Mutational analysis of a minibinder against a phage VRR-NUC domain

The site on the VRR-NUC domain-containing protein of an uncultured Caudovirales phage mixes aromatic and aliphatic side chains with polar backbone groups. A binder must cover the greasy surface without leaving buried polar groups short of hydrogen bonds.

The target sequence was: MTNPPIKQSESHLQQQCVKWLQFQYSSLVWFHVPNGGQRNIREAVRFKREGVKAGVADIILLRPNKSKHGLLIELKTKSGKQSPDQKEFQKQTEFWNYQYSVCRNLDEFMKCVNDYVLNI

The starting 71-residue minibinder was: QRFTRAQAIELLRLMESPGWRGFAPIIAALIMYFRSQGDAEVLRGAEKMSPEEQHEALESLLRRRIREEEQ

Co-folded model of the target and the binder:
Amino acid sequence: MTNPPIKQSESHLQQQCVKWLQFQYSSLVWFHVPNGGQRNIREAVRFKREGVKAGVADIILLRPNKSKHGLLIELKTKSGKQSPDQKEFQKQTEFWNYQYSVCRNLDEFMKCVNDYVLNI
Amino acid sequence: QRFTRAQAIELLRLMESPGWRGFAPIIAALIMYFRSQGDAEVLRGAEKMSPEEQHEALESLLRRRIREEEQ
């Protein structure tokens, strides 16, 4: 792959994922963190304890399953990479027994969420 | 996008359960979400609260939402 991903592709993926969640799992506790404007992300960074700066996942599902307290999903284009702050968020959330997943298309997202929810 | 009354009841139930572990980055994410929904006054200064205070503030917010949406 020679071209960098564009912001519209990630935003389009996010819209698809949210629509699917609204259709399939409207009754579960999930939310999308609104990080397009950047203000709310900076407030979250200020809540951190030592070592956490930013990098909150794009979609958060707060329904426990058999093994984890919740599911945190970062959406990336095919060539997108986690930032250092996102990697730190992943490390901390996995330490606290949350599942953290990176999804790069709607099919991956649907499989990830379904597998998570069905692990009861 | 916005929590329904049923989702607010379920989140409150999860936060009160013996097995739930309010973890600071998750609490911060919830506060970010609710502030983006216009609940800034209730959560004013939440970033300076202890984890226990943040948890209580979120519970109070959820109970208020549940009351307001009964009608």

All structures and binding effects were computed rather than measured. Each binder mutant was compared with the parent sequence, the best design up to that point.

Arginine 21 to leucine, isoleucine 26 to serine and isoleucine 31 to serine together had a strongly negative predicted effect. No reliable pose emerged. Binder Ile26 had rested against target Leu62, Leu72 and Tyr98, and Ile31 against target Phe47, surfaces probably ill suited to small, polar serine.

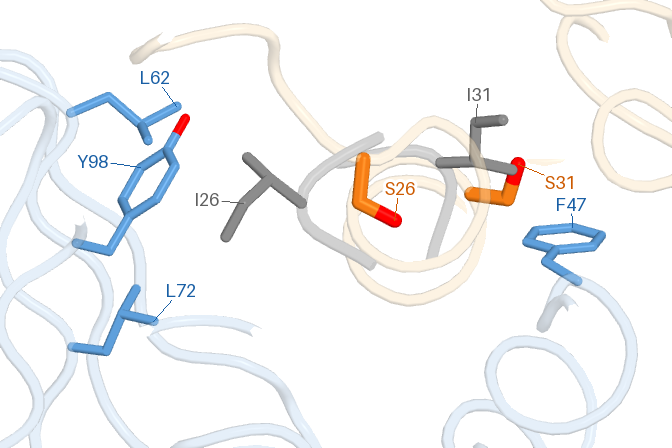
Isoleucines 26 and 31 to serine, overlaid on the parent pose near target Phe47, Leu62, Leu72 and Tyr98, with old side chains gray, new ones orange and target residues blue. Here and below, any dashes link polar atoms that lie close in one sampled model; the text goes by what most predictions agree on, which may be fewer bonds.

The mutant with isoleucine 31 to valine, tyrosine 33 to proline and arginine 35 to lysine came out far behind in the prediction. It could not be placed confidently. Binder Tyr33 had contacted target Phe31, and Arg35 had formed a salt bridge with target Glu43. Proline may also have disrupted the third helix.

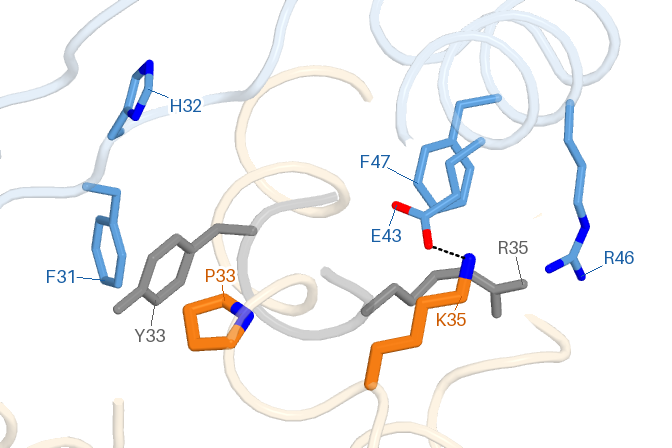
Arginine 35 to lysine and tyrosine 33 to proline, near target Phe31 and Glu43.

Phenylalanine 23 to tyrosine, tyrosine 33 to leucine and arginine 35 to alanine were expected to hurt greatly. The binder shifted and lost the salt bridge. In its second helix, ring 23 kept target Tyr98 but exchanged Gln92, Thr93 and Trp96 for His69.

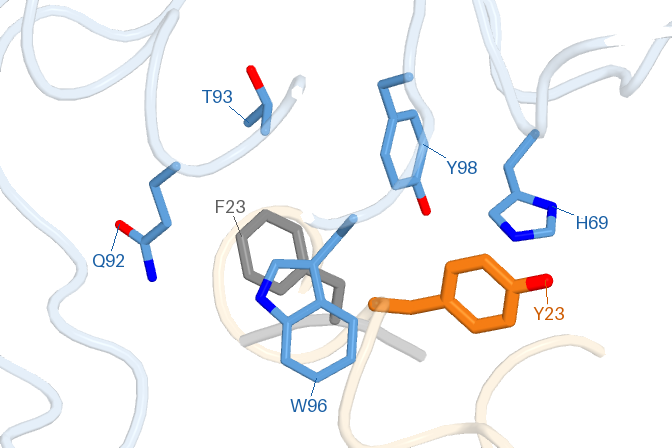
Phenylalanine 23 to tyrosine, near target His69, Trp96 and Tyr98.

With glycine 19 to serine, tyrosine 33 to histidine and glutamine 54 to phenylalanine, the design was much less likely to bind, by the model. In a shifted pose, the histidine hydrogen-bonded to the target His32 backbone but left Phe31, perhaps a poor trade. Neither of the other new residues made lasting contact.

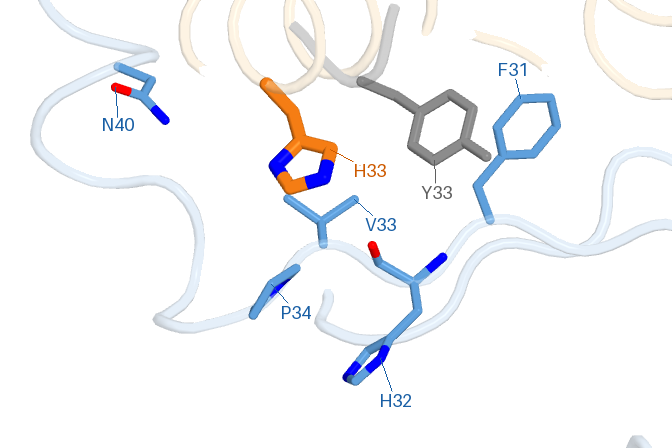
Tyrosine 33 to histidine, near target Phe31, His32 and Pro34.

Tyrosine 33 to tryptophan, arginine 35 to histidine and glutamine 54 to tyrosine were expected to give a far weaker binder. Its placement was uncertain. Tryptophan may have fitted poorly beside target Phe31, and mostly neutral histidine was unlikely to preserve the salt bridge.

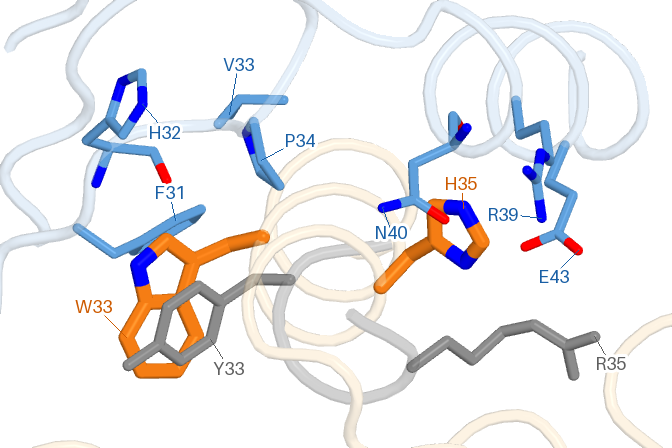
Tyrosine 33 to tryptophan and arginine 35 to histidine, overlaid on the parent pose near target Phe31 and Glu43.

For glutamine 1 to histidine, leucine 11 to proline and phenylalanine 23 to leucine, the predicted effect was strongly negative. Residue 23 lost target Gln92 and Trp96. The pose moved, possibly because proline distorted the first helix, and binder Gln7 lost its hydrogen bonds to the target backbone at Ser26 and Leu28.

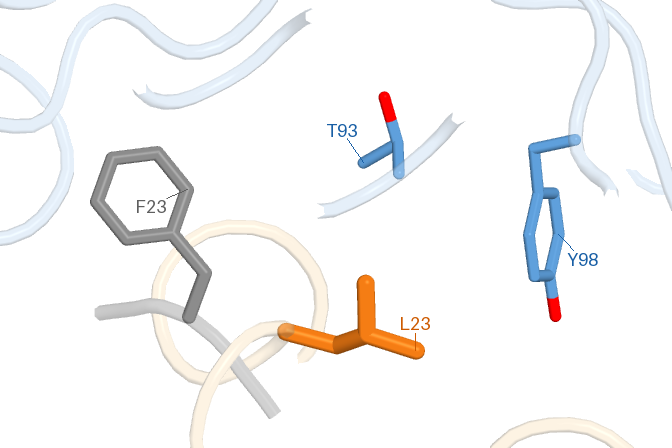
Phenylalanine 23 to leucine near target Thr93 and Tyr98, with the parent overlaid on the new pose.

Phenylalanine 3 to histidine with alanine 29 to proline fell far behind in the prediction. Both original residues had touched target Phe31. No dependable complex was obtained, plausibly because proline interrupted the third helix.

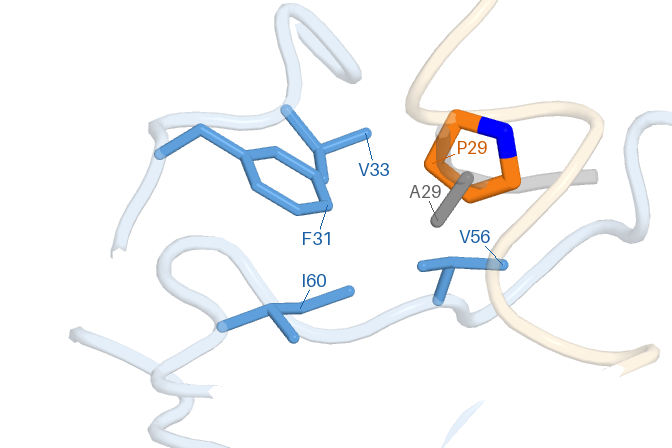
Alanine 29 to proline, near target Phe31, Val33 and Val56.

Combining leucine 11 to glutamine with phenylalanine 23 to leucine was expected to hurt severely. The pose was unresolved, but added polarity against target Val29 and a smaller side chain beside target Trp96 may both have cost hydrophobic contact.

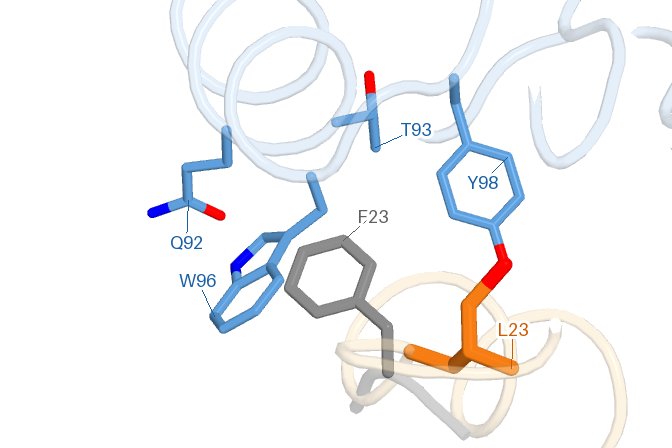
Phenylalanine 23 to leucine, near target Gln92, Thr93, Trp96 and Tyr98.

Glutamine 7 to arginine and glutamate 47 to leucine made binding much less likely, by the model. No convincing pose was found. Arginine may have been unable to reproduce glutamine's bonds to the target backbone, though the glutamate's contact with target Phe47 was also at stake.

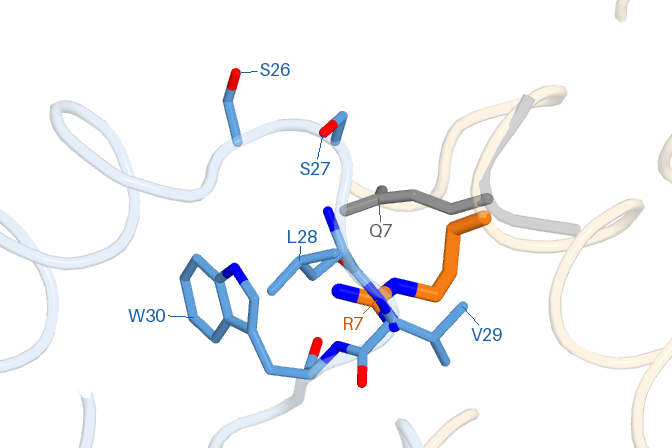
Glutamine 7 to arginine, overlaid on the parent pose near target Ser26 and Leu28.

Phenylalanine 3 to leucine with proline 18 to arginine came out ahead in the prediction. Where proline had made no stable contact, arginine reached from the first helix to lie against target His69 and hydrogen-bond to the Leu62 and His69 backbone. This apparently outweighed packing lost at binder positions 3 and 23. The mutant became the parent sequence.

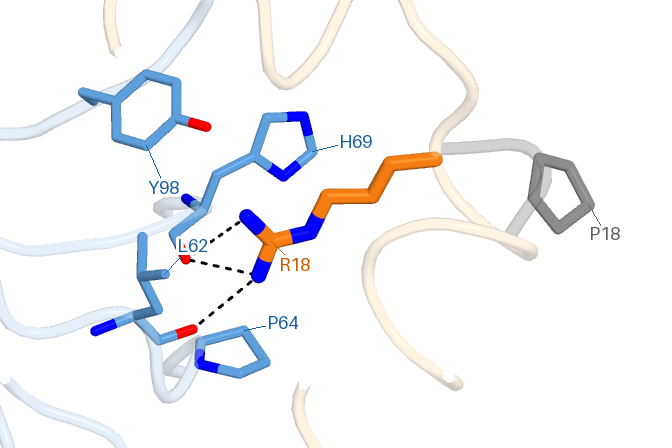
Proline 18 to arginine near target Leu62 and His69, with the earlier binder overlaid on the new pose.

Glutamine 1 to asparagine, alanine 29 to glycine and valine 42 to alanine had a positive predicted effect. Glutamine had only grazed target Gln22, whereas asparagine hydrogen-bonded to the target strand backbone at Trp30 and His32, a plausible source of the gain. The glycine merely brushed the target, and residue 42 stayed clear. All three mutations were carried forward.

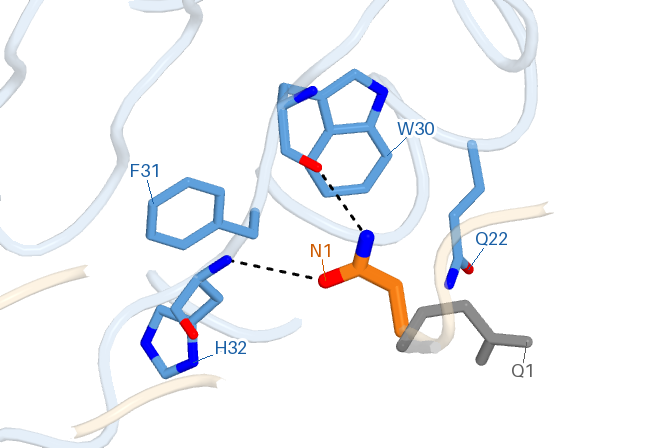
Glutamine 1 to asparagine, near target Gln22, Trp30 and His32.

The mutant with isoleucine 26 to leucine and glutamine 54 to methionine was expected to be a weaker binder. The leucine traded target Leu62 for Ile60 and Phe89, and the methionine met target Phe47 and Val52. These additions seemingly did not offset the losses, which included binder Asn1's bond to target His32.

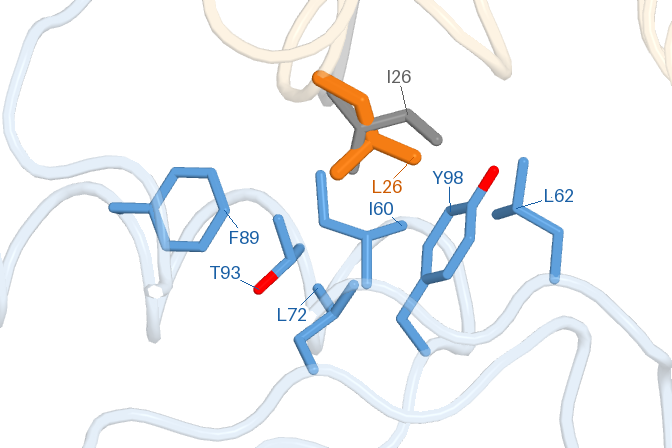
Isoleucine 26 to leucine, near target Ile60, Leu62 and Phe89.

Leucine 11 to histidine, isoleucine 26 to valine and tyrosine 33 to phenylalanine left the design far behind in the prediction. The valine kept only target Tyr98, suggesting an underfilled pocket. The histidine left target Val29 to hydrogen-bond with Tyr98 and the Leu62 backbone, while the phenylalanine stayed on target Phe31.

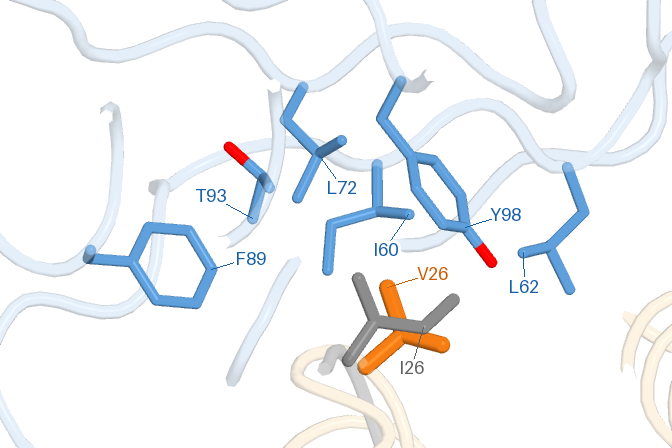
Isoleucine 26 to valine, near target Leu62, Leu72 and Tyr98.

Alanine 8 to leucine, glycine 22 to valine and glutamate 47 to aspartate were expected to help. Residue 22 kept its backbone hydrogen bond to target Tyr98 and added packing against His69 and Tyr98. Covering these rings may have compensated for the shorter aspartate's retreat from target Arg46, Phe47 and Glu50. Residue 8 made no lasting contact. This mutant became the parent sequence.

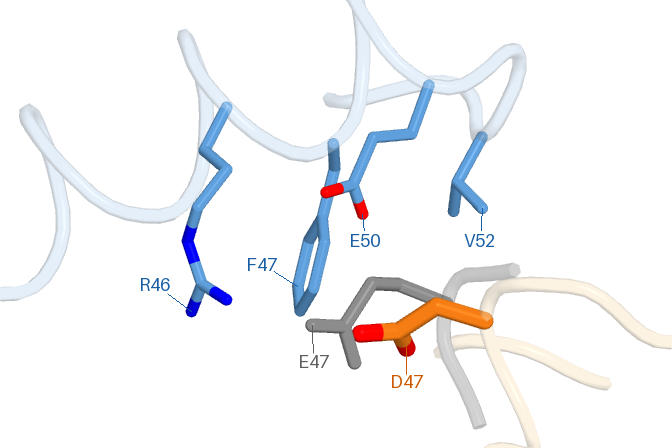
Glutamate 47 to aspartate, near target Arg46, Phe47 and Glu50.

For isoleucine 26 to leucine, glycine 29 to leucine and aspartate 47 to asparagine, the predicted effect was strongly negative. Residue 29 gained packing around target Phe31 and Val56, and residue 47 on target Glu50, but residue 26 lost target Leu62 and Leu72. Bulk at position 29 may have prevented the neighboring loop from seating.

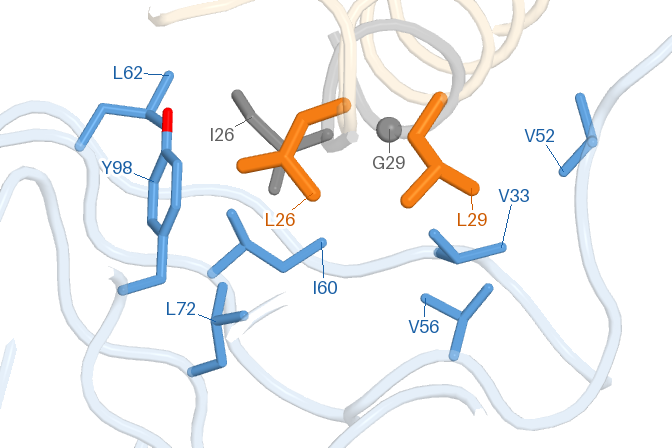
Isoleucine 26 and glycine 29 to leucine, near target Val56, Leu62 and Leu72.

Glutamate 10 to aspartate, leucine 30 to methionine and tyrosine 33 to asparagine were expected to yield a much weaker binder. It had no trustworthy pose. Binder Glu10 had lain against target Val29, and Leu30 and Tyr33 against target Phe31, so coverage of that surface probably suffered.

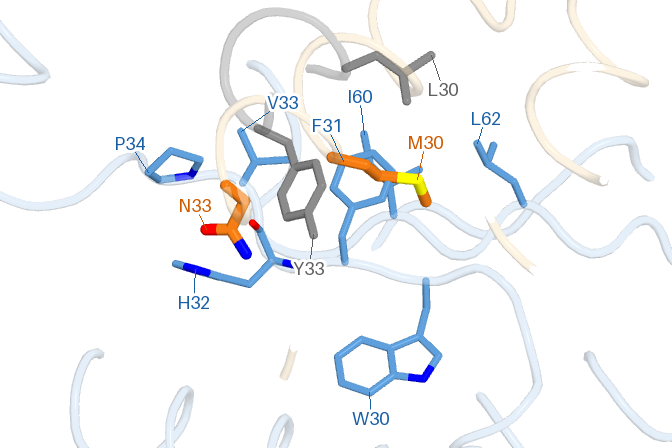
Tyrosine 33 to asparagine and leucine 30 to methionine, overlaid on the parent pose near target Phe31 and Leu62.

The best design carried Asn1, Leu3, Leu8, Arg18, Val22, Gly29, Ala42 and Asp47. It came out far ahead of the start in the prediction, with a confidently modelled interface.

Its sequence was: NRLTRAQLIELLRLMESRGWRVFAPIIAGLIMYFRSQGDAEALRGADKMSPEEQHEALESLLRRRIREEEQ

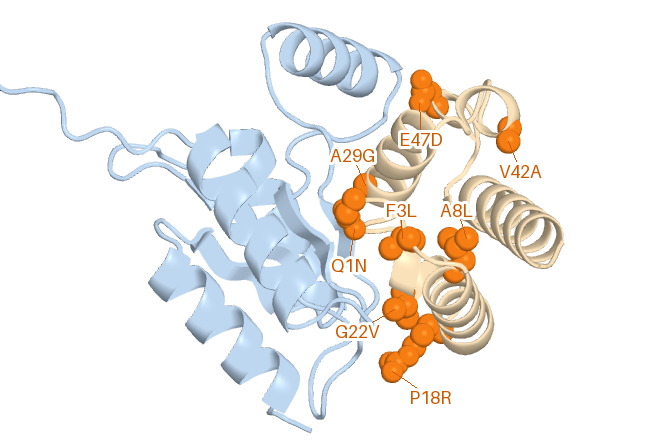
The final complex, with the target pale blue, the binder pale orange and side chains differing from the start as orange spheres.

Because mutations came in groups, individual preferences remained inferences. The predictions favored a hydrophobic center: binder Ile26 against target Leu62, Leu72, Phe89 and Tyr98, binder Leu30 and Tyr33 on target Phe31, binder Leu11 on target Val29, and a compact binder Val22 beside target His69 and Tyr98. Around it they favored hydrogen-bonding side chains, with binder Asn1 and Gln7 engaging the target backbone and Arg18 reaching target His69. They disfavored designs that introduced proline into the contacting helices, put polar residues at the hydrophobic positions, enlarged residue 29, or replaced Ile26 or Tyr33, even with similar side chains.